The target is a competence protein from Cryobacterium.

Target sequence: MPSGVEQQQAQIAELARRIGQLASADRMTVVVAESLTAGRISQALGAAPDSSTWFGGGVIAYQPFTTYRLLGVQPGPVVSAECAEQMAKGVLESVGADASVAVTGVGGPGAEEGQPAGTVFISVGTRCGVRSFSYRFSGSPETVIALTTIRALTHLKNVLLD

Starting minibinder sequence: SNEPLVKLTVQLSEDQFAYLLKKYKKSPLKLKEGHTINYNLSKKIVDGKLKVSIEVPFEVFEEELKKTGKSLAELIEDIEKAIDKLIKEAKKR

Predicted complex (target, then binder):
Amino acid sequence: MPSGVEQQQAQIAELARRIGQLASADRMTVVVAESLTAGRISQALGAAPDSSTWFGGGVIAYQPFTTYRLLGVQPGPVVSAECAEQMAKGVLESVGADASVAVTGVGGPGAEEGQPAGTVFISVGTRCGVRSFSYRFSGSPETVIALTTIRALTHLKNVLLD
Amino acid sequence: SNEPLVKLTVQLSEDQFAYLLKKYKKSPLKLKEGHTINYNLSKKIVDGKLKVSIEVPFEVFEEELKKTGKSLAELIEDIEKAIDKLIKEAKKR
């Protein structure tokens, strides 16, 4: 049986392939904004077939000043639903893309900004607006990051199906 | 303390929230295969817009993991599909 890590990687690859199929079919460009996942969402999308035709790239905002400067997020707490929403809007508008997904949160093991480890905010954006998701995941930092990646890709896929 | 484990927040109209409130008062959230799970419904005004939240508390989520033997990822997906279906029904109002 494949390990839990191998199962997660297979799920991530499958989600990315489905996103590429959906985006290609509708001639859409998708973009990402990442904090705690540090490029894992981008890596998955970039590795999918024909990604250069539908994956517009993104921003890895690993310090607050990058988030403010590159994504136009108002200065303030970055571990928040409001920040994730602004990140999704900011990267969408900066590229002129059709859909975006943004993630911020606390991988752990310690807290950040008074938020416990496992606190995660995900927002997906389109021209029609944003939908936001909040989680408290259990487990190691690696587990939190993997779950965030899976949920972010799932939400991006779902917005393309709408 | 009860930290939410899964929470979806979306902008809705007052009529759409009223629909959700009626559903909330009648039954738990129905998952795939007829399984049910308790949830919380709330609303808040943010910048003049009605934000509605559906959340599944940690202890309810933990209990379902033990009962079903599902992975964390599988249960999250089932819950979110059920929430999305409920939101789509509300948006028709």

All structures and binding outcomes here are computed predictions, and none has been measured.

The predicted affinity of the K51R variant comes out about even with the starting design, which remains the parent. On binder strand 5, lysine only grazes target E85, whereas arginine forms a salt bridge with it. Binder E77 also pairs with target R151, yet the added bridges bring no clear benefit.

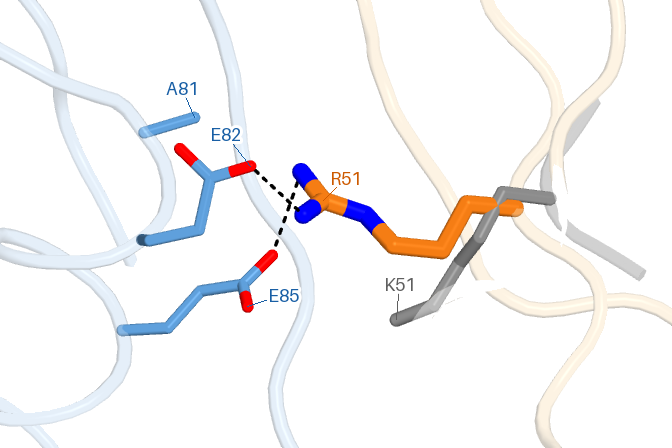
K51R near target A81, E82 and E85, with the old side chain gray, the new one orange and target residues blue. Throughout, dashed lines are the polar contacts of just the one model drawn; the description keeps to bonds found in a majority of the models.

Versus the parent, L5F is predicted to bind worse. Binder L5, on strand 1, makes a backbone hydrogen bond with target R136 and rests against that residue. The variant cannot be placed reliably, so crowding by the ring is only a possible cause.

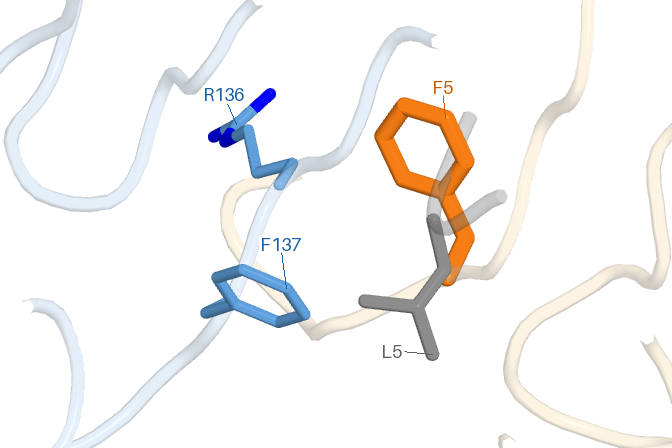
L5F beside target R136 and F137.

Consider L5D, which hurts predicted binding. Aspartate might seem a natural partner for target R136, but no dependable complex emerges to show such a pairing.

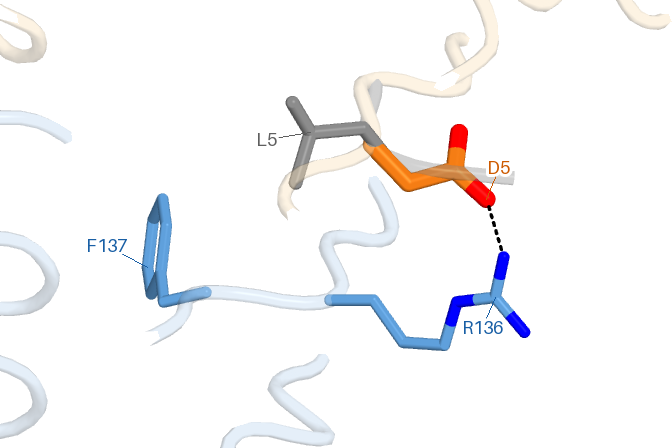
L5D beside target R136 and F137.

If L8M is introduced, the predicted verdict is little change. Leucine on binder strand 1 lies against target F133. Methionine keeps that contact and also reaches target R131, while binder E77 bridges to target R151. Extra nonpolar reach appears to add little here.

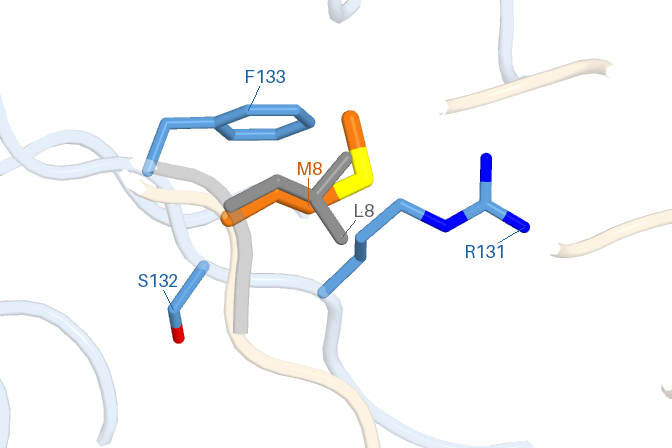
L8M with target R131, S132 and F133.

E80R greatly destabilizes the modelled complex. In the parent, E80 on helix 3 hydrogen bonds to target Y135 and H155, leans on Y135 and forms a salt bridge with target R151. The variant's geometry is uncertain, but reversing the charge probably breaks this network and repels R151.

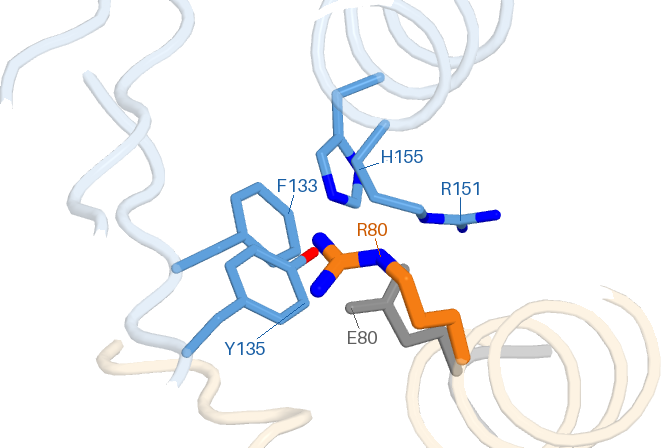
E80R laid onto the parent's pose, with target F133, Y135, R151 and H155.

K7Y is predicted to be strongly affinity-reducing. Binder K7 pairs backbone to backbone with target S134 and sits against it. Tyrosine could in principle keep that bond, so the ring's bulk or the lost charge may be responsible, though there is no trustworthy structure to check.

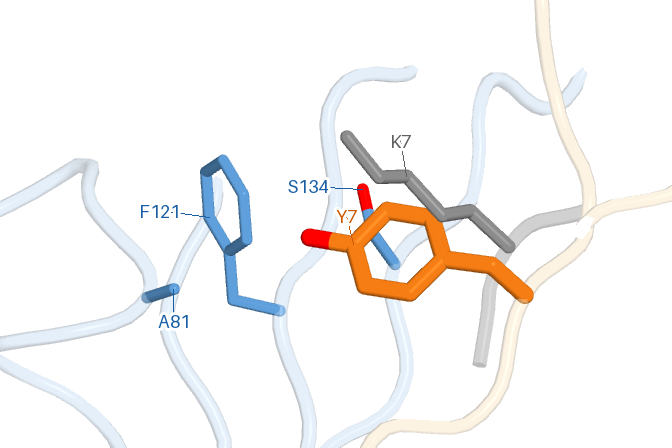
K7Y near target A81, F121 and S134.

Set against the parent, the computed affinity of L5E comes out behind. Glutamate reaches further than aspartate, but it too yields no well-defined complex. A negative charge at this position seems a poor replacement for leucine's contact with target R136.

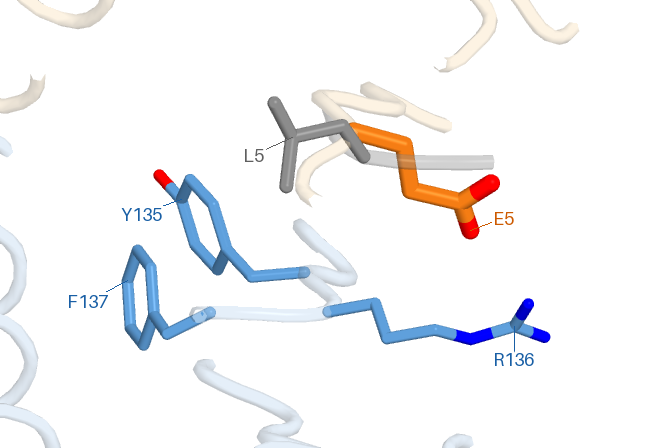
L5E beside target Y135, R136 and F137.

Compared with the parent, I76W is expected to bind far worse. Isoleucine on binder helix 3 nestles against target F137 and R151. Tryptophan is plausibly too large for that space, although its placement is unresolved.

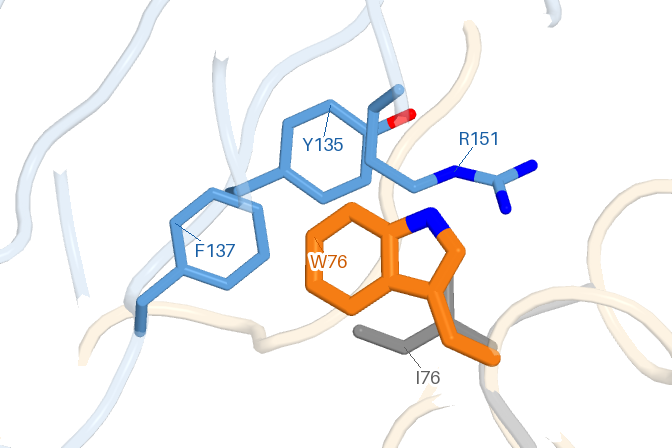
I76W laid onto the parent's pose, with target Y135, F137 and R151.

Take E80G, which badly hurts predicted binding. The model settles on no reliable arrangement, but glycine has no side chain to engage target Y135, R151 or H155, and it may also loosen the helix. Together with E80R, this suggests that the glutamate's own interactions matter.

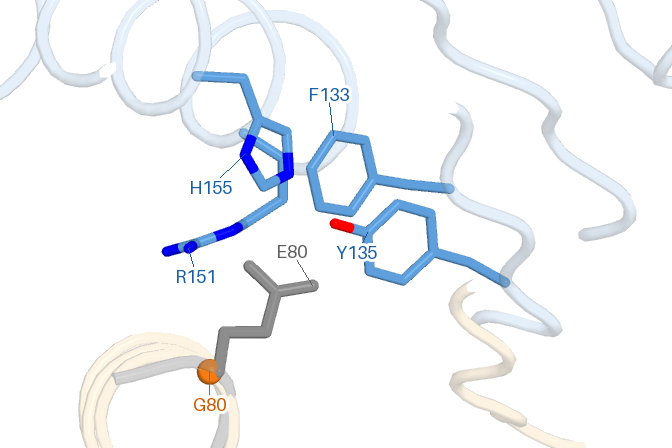
E80G laid onto the parent's pose, with target F133, Y135, R151 and H155.

With E3Q, the computed verdict is essentially no change. Binder E3, in a loop, only brushes target R136, while glutamine hydrogen bonds to target Q115 and touches T119. Binder F58, I76 and E77 gain contacts with target R136, Y135 and R151, respectively, but binder L5 and K7 lose their packing against target R136 and S134. The gains and losses may cancel.

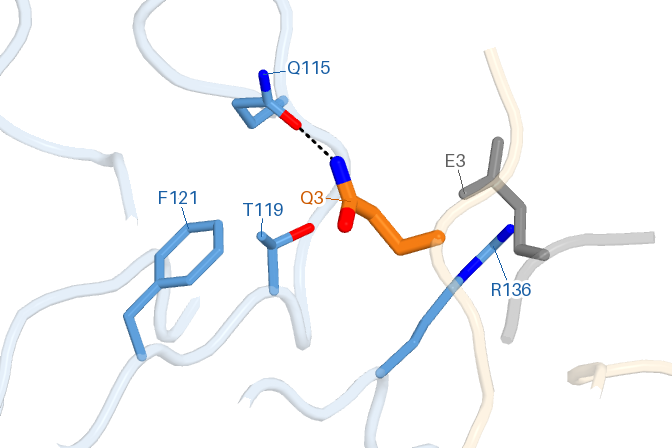
E3Q among target Q115, T119, F121 and R136.

A73I leaves the predicted stability of the complex about unchanged. Alanine on binder helix 3 hardly reaches target L147 and R151, and isoleucine makes fuller contact with L147. Binder S1 gains a hydrogen bond to target R136 and binder E77 bridges to target R151, but binder L5 loses its backbone bond to R136, perhaps offsetting the additions.

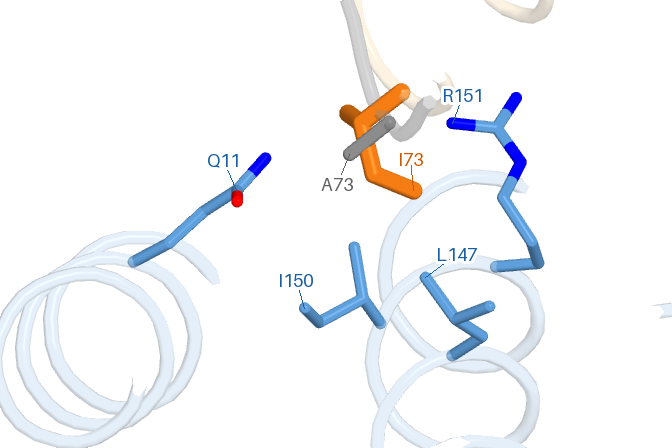
A73I near target Q11, L147, I150 and R151.

E3Y is computed to be affinity-reducing. The parent's glutamate has so little contact with target R136 that losing it hardly explains the result, and the variant's structure is too uncertain to say more.

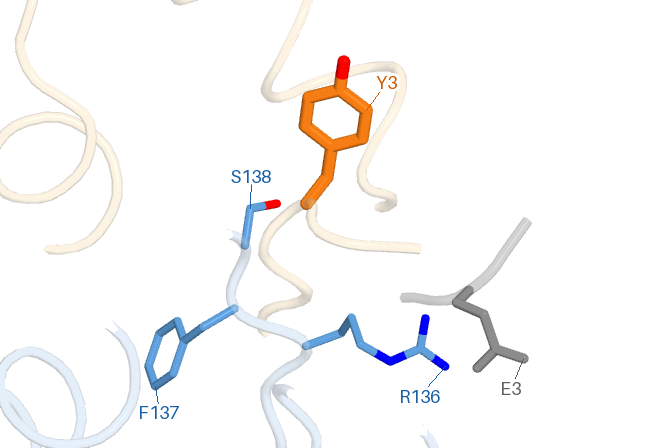
E3Y laid onto the parent's pose, with target R136, F137 and S138.

The predicted affinity of the L8H variant comes out ahead, and it becomes the parent. Histidine preserves leucine's contact with target F133 and adds a hydrogen bond to target R131, which neither leucine's nor methionine's side chain provides. That bond is the likeliest source of the gain. Binder K7 loses its packing against target S134, and binder E77 bridges to target R151, as it also does in variants that bring no improvement.

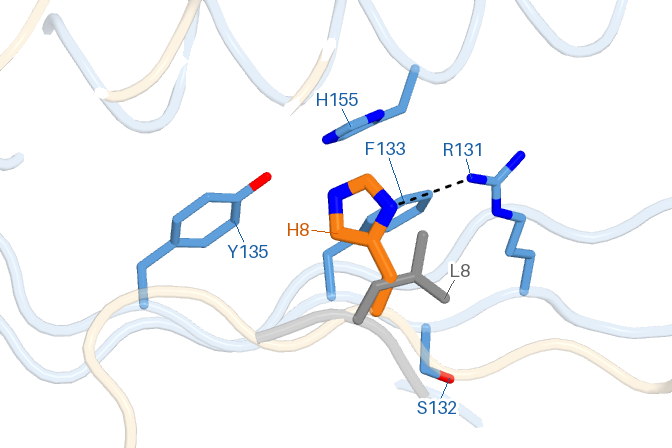
L8H with target R131, S132, F133, Y135 and H155.

Versus this parent, K7R is predicted to bind about equally well. Both residues make the same backbone hydrogen bond with target S134. Given the result with tyrosine, the position seems to suit a long, flexible, positive side chain.

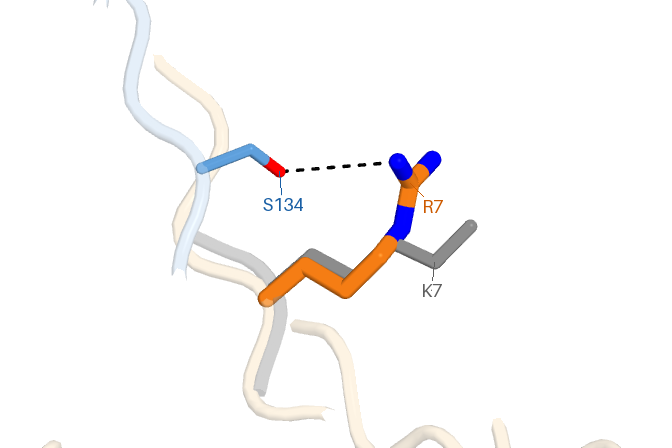
K7R beside target S134.

Consider L5G, which greatly helps predicted binding and joins L8H in the parent. Glycine gives up leucine's packing against target R136 but keeps the backbone bond. The neighboring binder loop now engages: E3 forms a salt bridge with target R136, while P4 bonds to the R136 backbone and touches target S134. Since phenylalanine, aspartate and glutamate all fare worse than leucine, removing the side chain may supply the room or backbone freedom this loop needs.

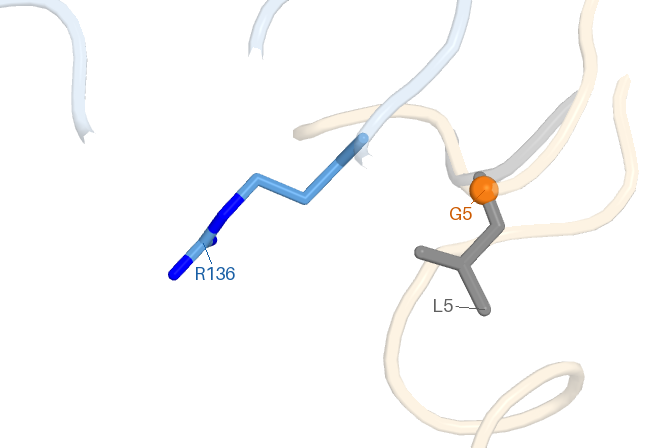
L5G beside target R136.

If E3F is introduced, the predicted verdict is severe impairment, and the parent keeps E3. Phenylalanine trades the salt bridge with target R136 for contact with target T119, and the losses elsewhere include binder G5's backbone bond to R136. The missing charge pair probably contributes. Glutamine is tolerated in the starting design, where that pair is absent, but both aromatic substitutions do poorly.

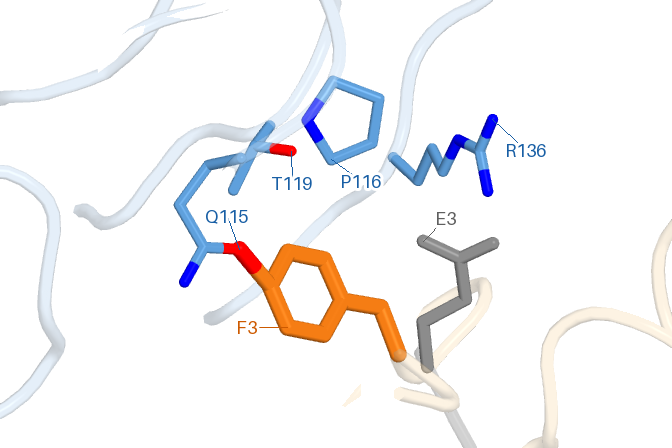
E3F among target Q115, P116, T119 and R136.

L72Q greatly stabilizes the modelled complex and is carried forward. Leucine on binder helix 3 contacts target L147. Glutamine retains that contact, settles against target S138 and hydrogen bonds to its backbone. The amide plausibly anchors the helix to this target loop, outweighing the loss of the backbone bonds from binder P4 and G5 to target R136.

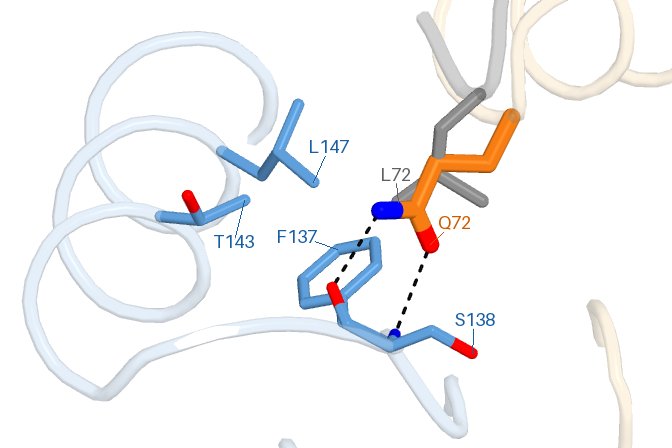
L72Q with target F137, S138, T143 and L147.

The best design overall is L5G+L8H+L72Q, predicted to bind far better than the starting design and modelled with a confident interface.

Final sequence: SNEPGVKHTVQLSEDQFAYLLKKYKKSPLKLKEGHTINYNLSKKIVDGKLKVSIEVPFEVFEEELKKTGKSQAELIEDIEKAIDKLIKEAKKR

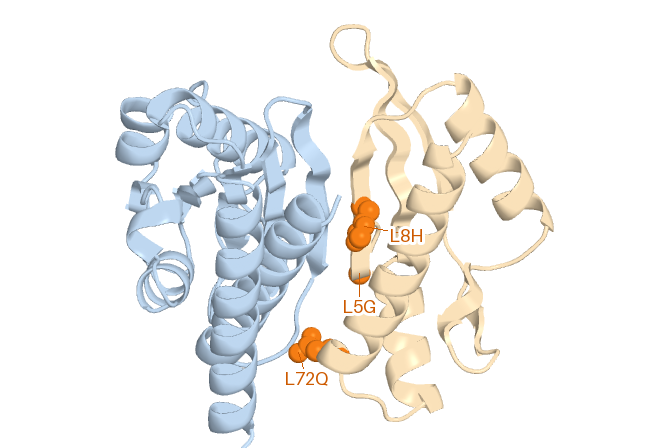
The whole final complex, with the target pale blue, the binder pale orange and the L5G+L8H+L72Q positions as orange spheres.

The predictions favor a binder that pairs a strand with the target's strand and lays a helix alongside. On strand 1, binder K7 and T9 make backbone bonds to target S134 and S132, while V6 and V10 give nonpolar contact with target Y135 and R131. Binder position 8 does best with histidine, which both meets target F133 and hydrogen bonds to R131, and position 7 accepts lysine or arginine. Glycine is preferred at binder position 5, together with a glutamate at position 3 to pair with target R136.

On helix 3, the predictions favor glutamine at 72 for the backbone of target S138, a moderately sized hydrophobic residue at 76 against target F137 and R151, and glutamate at 80 for target Y135, R151 and H155. Binder E77 and D84 add salt bridges to target R151 and R131. The substitutions to avoid are aromatic rings at binder positions 3, 5 and 7, acids at 5, tryptophan at 76, and removal or reversal of the charge at 80. Extra contact alone, as at binder positions 51 and 73, brings no clear predicted gain.